# Substitutions in a minibinder against a NIPSNAP domain-containing protein

The target is a NIPSNAP domain-containing protein from Sphingomonadales.

Target sequence: MYLVARLELSYAGVMEFMTVAPKVREKMEARGCKMLHAMFQQVERLNTVIHIWDVPDANTYFAAVEALKTDPDFPEILSILARSVVDETLTLATDAPYAPVRS

Starting minibinder sequence: SRPMTPEEASERAKLVLKIAKELIAERGPDLSEEDRGKVLNAVGQRLIIKGEVFNDPDMTEEAVRREVEAAVDYVLQ

Predicted complex (target, then binder):
Amino acid sequence: MYLVARLELSYAGVMEFMTVAPKVREKMEARGCKMLHAMFQQVERLNTVIHIWDVPDANTYFAAVEALKTDPDFPEILSILARSVVDETLTLATDAPYAPVRS
Amino acid sequence: SRPMTPEEASERAKLVLKIAKELIAERGPDLSEEDRGKVLNAVGQRLIIKGEVFNDPDMTEEAVRREVEAAVDYVLQ
């Protein structure tokens, strides 16, 4: 199943967000949340990032987020996200019957 | 080119951010703090769309600086 995170970033926050986003990805993937896509929006609203996670279930995602809070890198991660992320929307979804087959 | 590791991507973003802030301060010394933020955003967006700095792990620091400088000059013209 998919967890789609849409993050609205502050003007100054886009490049700062990029300094920690790779670390967050690595730590989430270590806990079973595979990032399928990370995309910058080019139309509608700039400074918006879309992450698509392949997760076993929603509990796995939230457990991975909770584990991040005890990670040695968390103070740096939190500081930067607090300054860069204005809003976050989470959507939980499953494949439609017409979805392409993934390898 | 090979994909960047998470550590390489993070370190590259830190380098790009540092250089961009330095160049904006040097070339736009009269910009307000608000306007510096807008310029930094525009530089970042241009580098994401057009530059190699976020995709090529083998770029030298000098090459990174040249790409960031070109983006800053474009935005400030």

Nothing here has been measured in a lab, so all structures and effects on binding are a model's predictions.

## Asn41Ala

Binder Asn41, in helix 2, rests against target Tyr11 and hydrogen bonds to that residue's backbone and to target Asn47. Replacing it with alanine is predicted to strengthen binding, and this mutant becomes the best design so far.

Ala41 keeps the Tyr11 packing without either hydrogen bond. Binder Lys38 now reaches Tyr11, Val43 takes over from Val16 against target Met15, and Ile48 leaves target Met18. The hydrogen bonds may not have repaid the cost of burying a polar amide, or the smaller side chain may let the helix settle better.

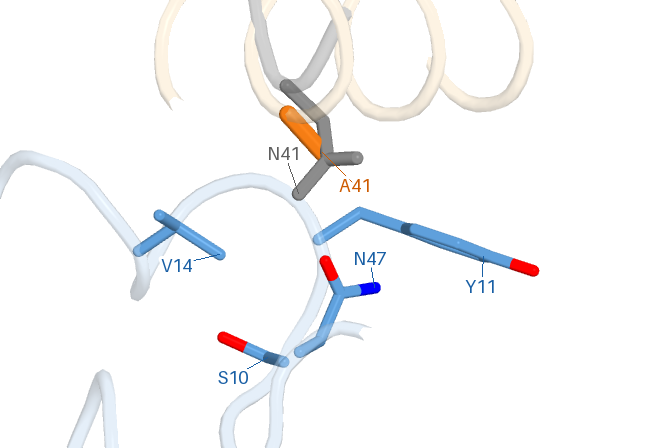
Asn41Ala, with the old side chain in gray, the new one in orange, and target Ser10, Tyr11, Val14 and Asn47 in blue. Dashes in these pictures mark polar contacts in a single prediction; some don't hold up in repeat predictions, and the text doesn't count them.

## Ile49Ala

Further along helix 2, Ile49 lies against target Gln42. With alanine there, computed binding is about the same, so isoleucine stays.

Ala49 has no lasting contact with the target. A hydrocarbon leaning on a polar loop residue probably contributes little in the first place.

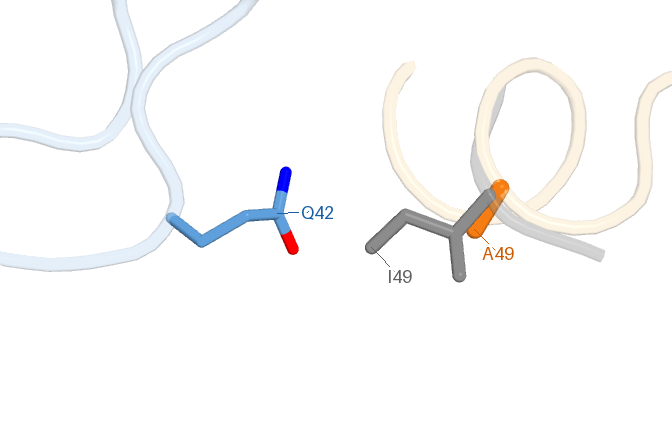
Ile49Ala beside target Gln42.

## Ala13Phe

Ala13, in the binder's first helix, fits against target Met18 and Thr19. Phenylalanine at this position is expected to reduce affinity and is not kept.

The ring touches both residues and adds target Met15. Binder Val16, Gln45 and Ile48 gain contacts, but Leu40 and Val43 come off Met15, and Phe54 comes off Met18. The bulk seems to displace other useful packing, which suggests a space better suited to a methyl group.

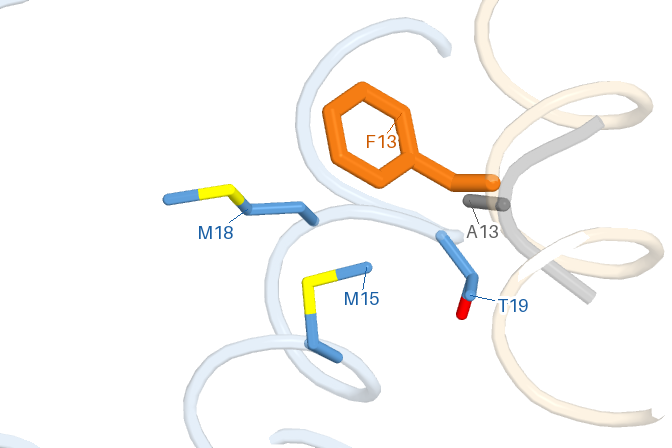
Ala13Phe with target Met15, Met18 and Thr19.

## Phe54Ala

Phe54 reaches from a binder loop to target Met15 and Met18. When it is cut back to alanine, computed binding goes down, so the best design so far is unchanged.

Ala54 makes no stable contact. Binder Val43 also loses Met15 and Ile49 loses target Gln42, although Val16 regains Met15. Flexible, sulfur-containing methionines pack well against aromatic rings, and losing that pairing is the likely cost.

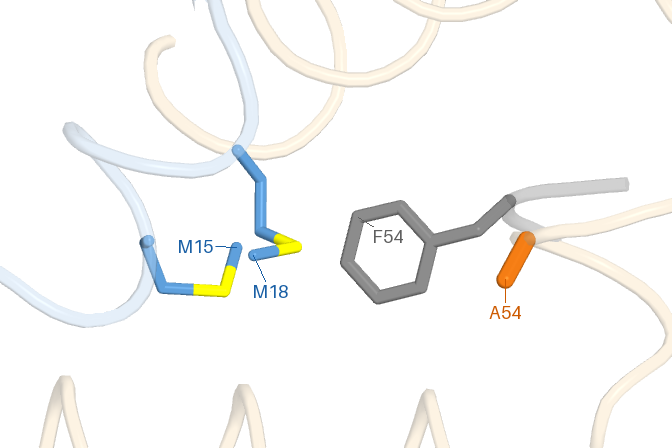
Phe54Ala with target Met15 and Met18.

## Ala9Gln

In helix 1, binder Ala9 touches target Pro22. The predicted effect of glutamine here is positive, and it is carried forward alongside Ala41.

Gln9 still sits against Pro22, with no new hydrogen bond to the target, while binder Ile48 recovers its contact with Met18. The longer side chain may cover the proline ring more fully, though the contacts do not settle the reason.

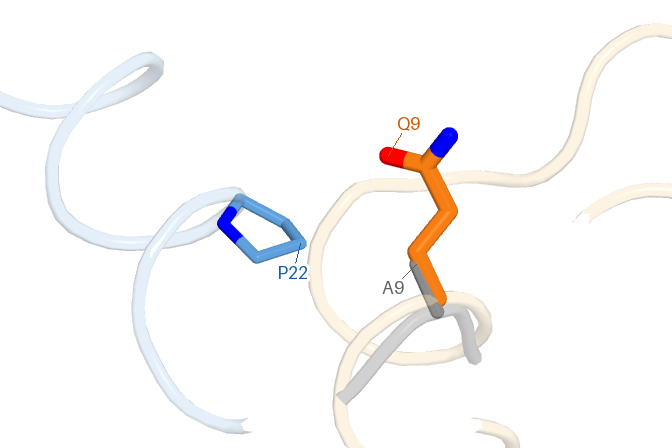
Ala9Gln next to target Pro22.

## Phe54Tyr

This substitution adds a hydroxyl to the loop ring that lies on target Met15 and Met18. It is expected to enhance affinity, so the best design so far now carries Gln9, Ala41 and Tyr54.

Tyr54 keeps only Met18. Meanwhile binder Leu17 and Ala20 pick up Met15, and Val43 moves off it. The hydroxyl has no evident partner on the target, so the gain may come from a shifted ring that lets helix 1 close over Met15.

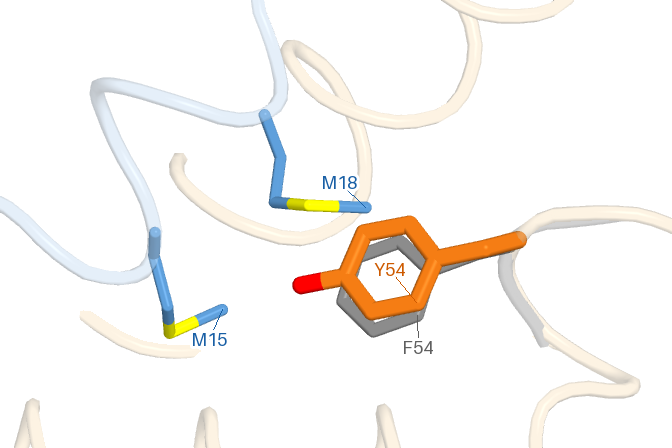
Phe54Tyr with target Met15 and Met18.

## Leu47Val

Binder Leu47, in helix 2, only grazes target Met15. Shortening it to valine is expected to hurt, and leucine is retained.

Val47 has no persistent target contact, but so small a loss hardly explains the result. Valine branches close to the backbone and suits helices less well than leucine, so the cost may lie within the binder.

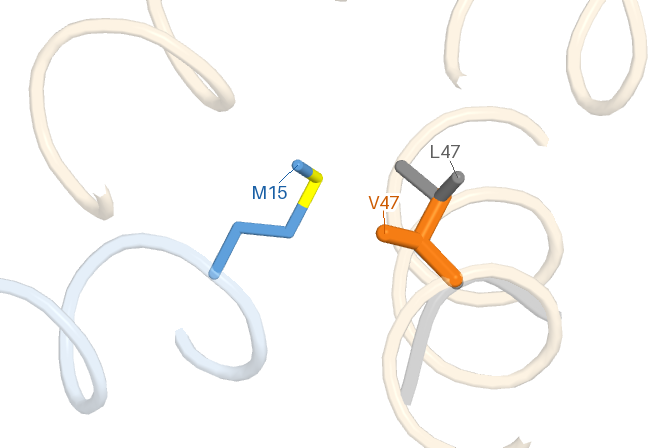
Leu47Val near target Met15.

## Leu40Ala

Leu40, on the same helix, presses against target Met15. The alanine mutant leaves predicted binding essentially unchanged and is not adopted.

Ala40 merely brushes target Tyr11 and Met15, while binder Val43 moves onto Met15. That neighbor may make up for the missing leucine.

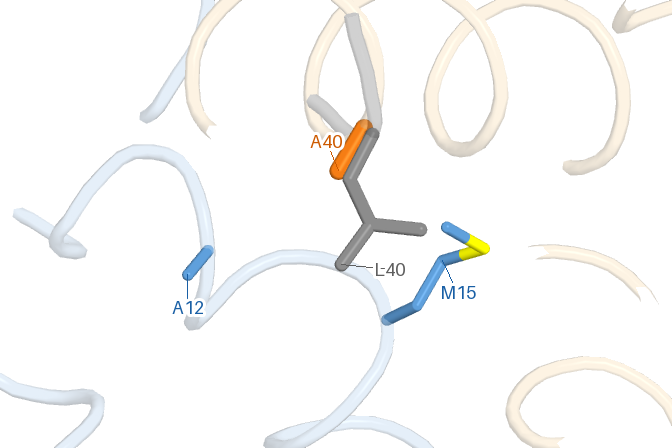
Leu40Ala with target Ala12 and Met15.

## Pro6Arg

Near the start of helix 1, Pro6 contacts target Pro22 and Glu26. Arginine in its place is predicted to weaken binding, so proline stays.

Arg6 keeps both contacts but forms no salt bridge with Glu26, and it comes up against target Arg25. Binder Leu17 also loses Met15. Repulsion between the arginines is a plausible cause, perhaps along with the loss of a proline well suited to a helix's first turn.

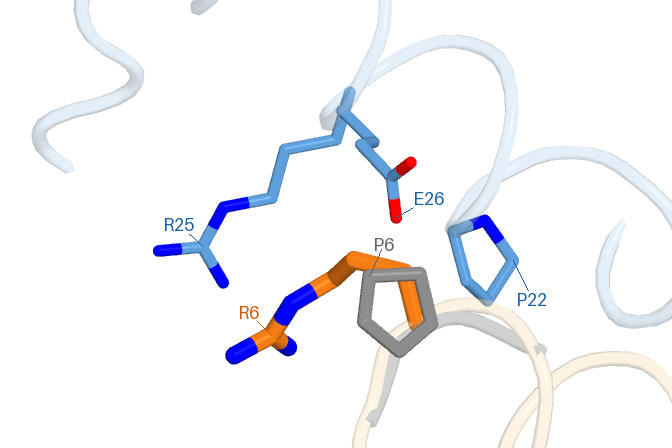
Pro6Arg with target Pro22, Arg25 and Glu26.

## Ala20Arg

Binder Ala20, later in helix 1, sits against target Met15. With arginine there, computed binding goes down sharply, and the mutant is set aside.

Arg20 still touches Met15, while binder Lys38 loses target Tyr11. A long, charged side chain probably fits poorly in this snug nonpolar site, where it finds no acidic partner on the target and may push the helices out of position.

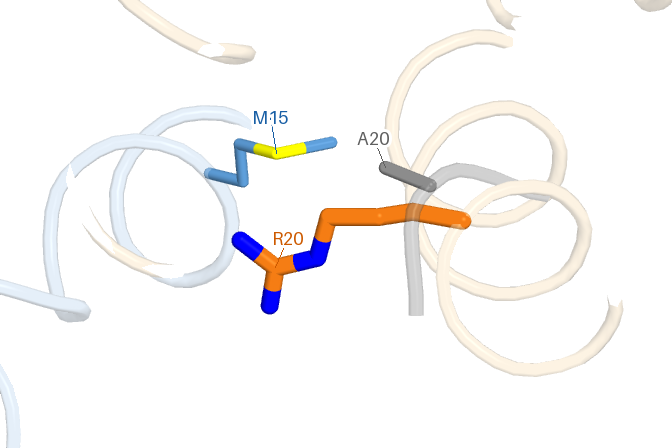
Ala20Arg beside target Met15.

## Ser10Ala

Ser10 in helix 1 hydrogen bonds to the backbone of target Thr19 and touches target Lys23. Changing it to alanine is expected to neither help nor hurt appreciably, so serine remains.

Ala10 keeps the Lys23 contact and gives up the hydrogen bond. Binder Lys21 gains a salt bridge to target Glu16, and Leu17 loses Met15. Either the hydrogen bond is worth little or these changes cancel.

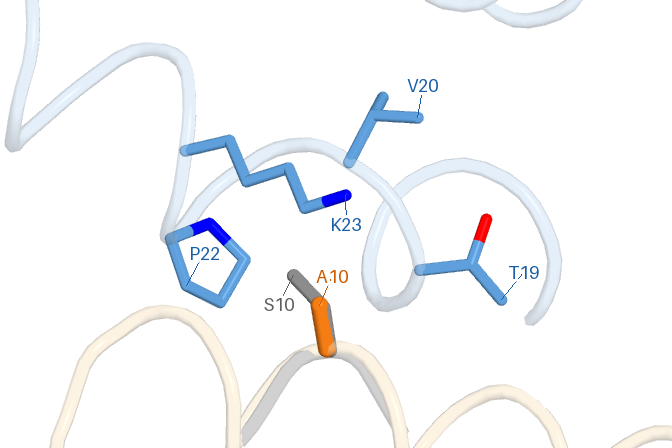
Ser10Ala with target Thr19, Val20, Pro22 and Lys23.

## Leu17Lys

Binder Leu17, also in helix 1, spans target Met15 and Glu16. For lysine, the predicted effect is negative, and the substitution is dropped.

Lys17 touches both residues and even forms a salt bridge with Glu16, while binder Val43 gains Met15. Surface salt bridges compete with water and often yield little, so this one probably cannot replace leucine's hydrophobic cover over the methionine.

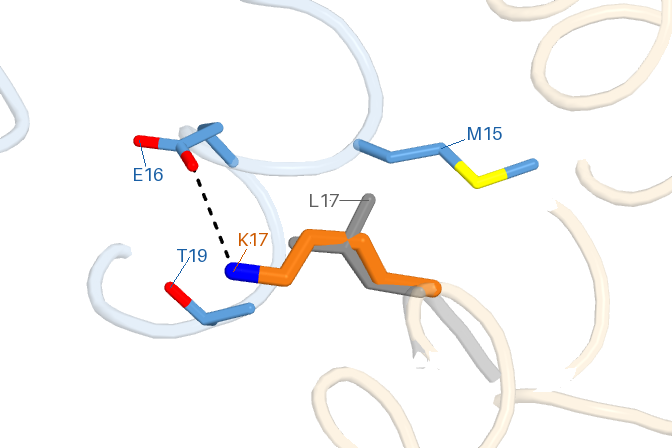
Leu17Lys with target Met15, Glu16 and Thr19.

## Tyr54Leu

Back in the binder loop, Tyr54 rests on target Met18. Swapping it for leucine is predicted to weaken binding greatly, so tyrosine is kept.

Leu54 still reaches Met18, but binder Leu17 comes away from Met15. Taken with alanine's poorer showing against phenylalanine, this suggests that the position needs the size and flat face of an aromatic ring, beyond simple hydrophobicity.

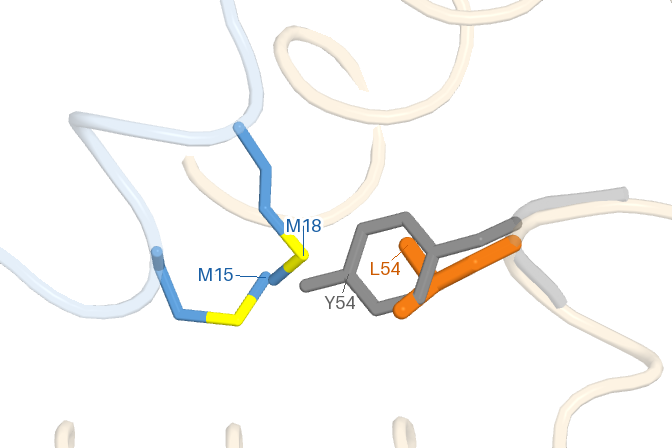
Tyr54Leu with target Met15 and Met18.

## Gly37Tyr

Gly37 in helix 2 is only just within reach of target Tyr11 and Ala12. Computed binding stays roughly level when it becomes tyrosine, and the best design so far keeps glycine.

Tyr37 lies against Ala12, and binder Ala41 gains target Val14. There appears to be room for a ring at this edge, but the added contact brings no clear benefit.

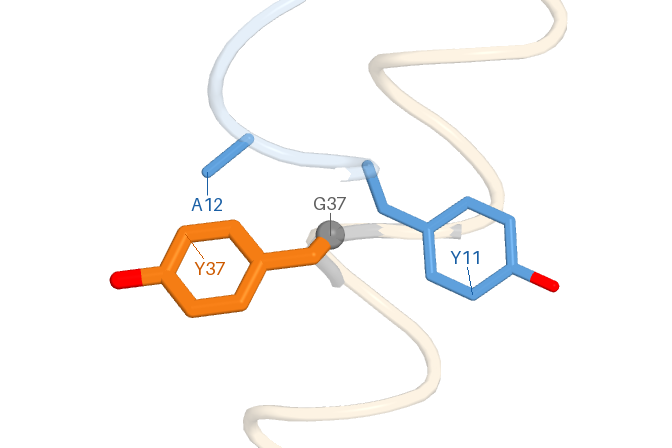
Gly37Tyr near target Tyr11 and Ala12.

## Val43Tyr

In the best design so far, helix 2 residue Val43 makes only glancing contact with target Met15. Tyrosine here is expected to reduce affinity by a large margin and is not carried forward.

Tyr43 has no consistent contact with the target, and the interface contacts do not explain so large a drop. The ring may crowd the binder's own helices and distort the surface they present.

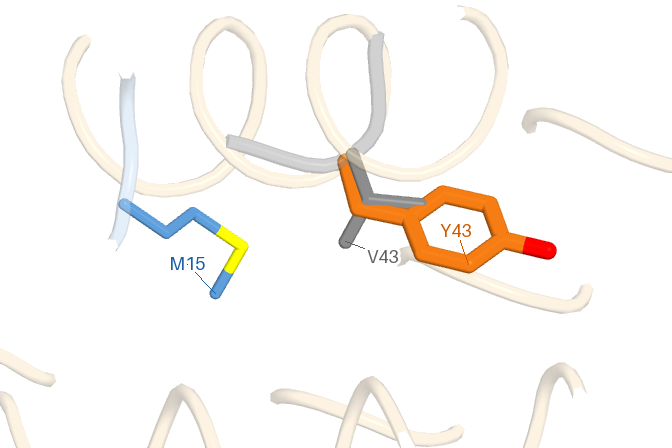
Val43Tyr near target Met15.

## Lys38Gly

Binder Lys38, in helix 2, lies along target Tyr11. Reducing it to glycine is expected to hurt, so lysine stays.

Gly38 scarcely reaches Tyr11. The hydrocarbon stretch of lysine probably gives the ring a useful surface, and a second glycine directly after Gly37 may also loosen the helix.

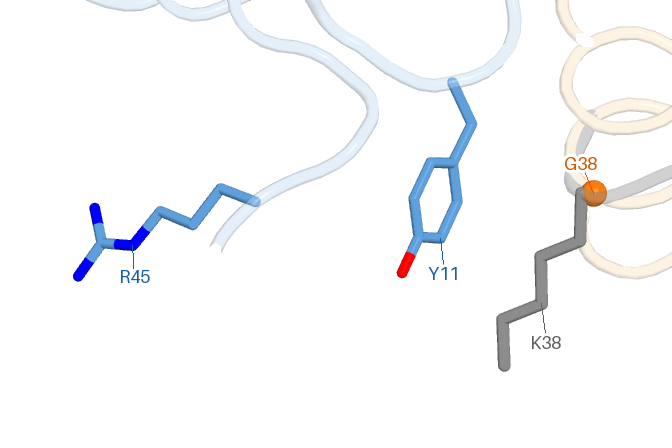
Lys38Gly with target Tyr11 and Arg45.

## The best design and what the target wants

The best design overall combines Ala9Gln, Asn41Ala and Phe54Tyr. It is predicted to bind far better than the starting sequence, and its interface is modelled with confidence.

Final sequence: SRPMTPEEQSERAKLVLKIAKELIAERGPDLSEEDRGKVLAAVGQRLIIKGEVYNDPDMTEEAVRREVEAAVDYVLQ

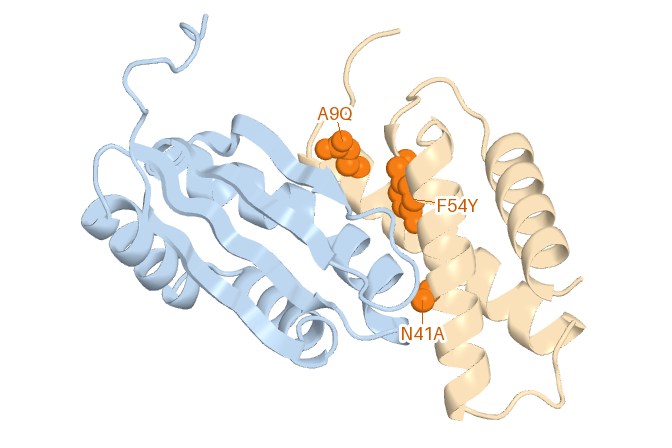
The whole final complex, with the target in pale blue, the binder in pale orange, and the side chains from Ala9Gln, Asn41Ala and Phe54Tyr as orange spheres.

The predictions favor a close-fitting, largely nonpolar surface around target Met15 and Met18. Binder Val16, Leu17, Ala20 and Leu40 surround the first methionine, while Ala13, Ile48 and Tyr54 meet the second. Position 54 does best with an aromatic ring, tyrosine ahead of phenylalanine. Position 17 prefers leucine to lysine, and positions 13 and 20 prefer alanine to the large residues tried.

On either side, the favored residues are Ala41 and Lys38 against target Tyr11, and Pro6 and Gln9 against target Pro22. Binder Glu7 and Lys14 form modelled salt bridges to target Lys23 and Glu76, respectively, and Gln45 hydrogen bonds to Asn47, but like Val16 and Ile48 these are untested. Binder positions 10, 37, 40 and 49 each tolerate the one substitution tried.

The predictions argue against crowding the methionine patch or placing charge on it, putting a positive residue beside target Arg25, and removing the side chain at binder position 38. They also favor keeping binder Val43 and Leu47, which hardly touch the target but may hold the binding surface in shape.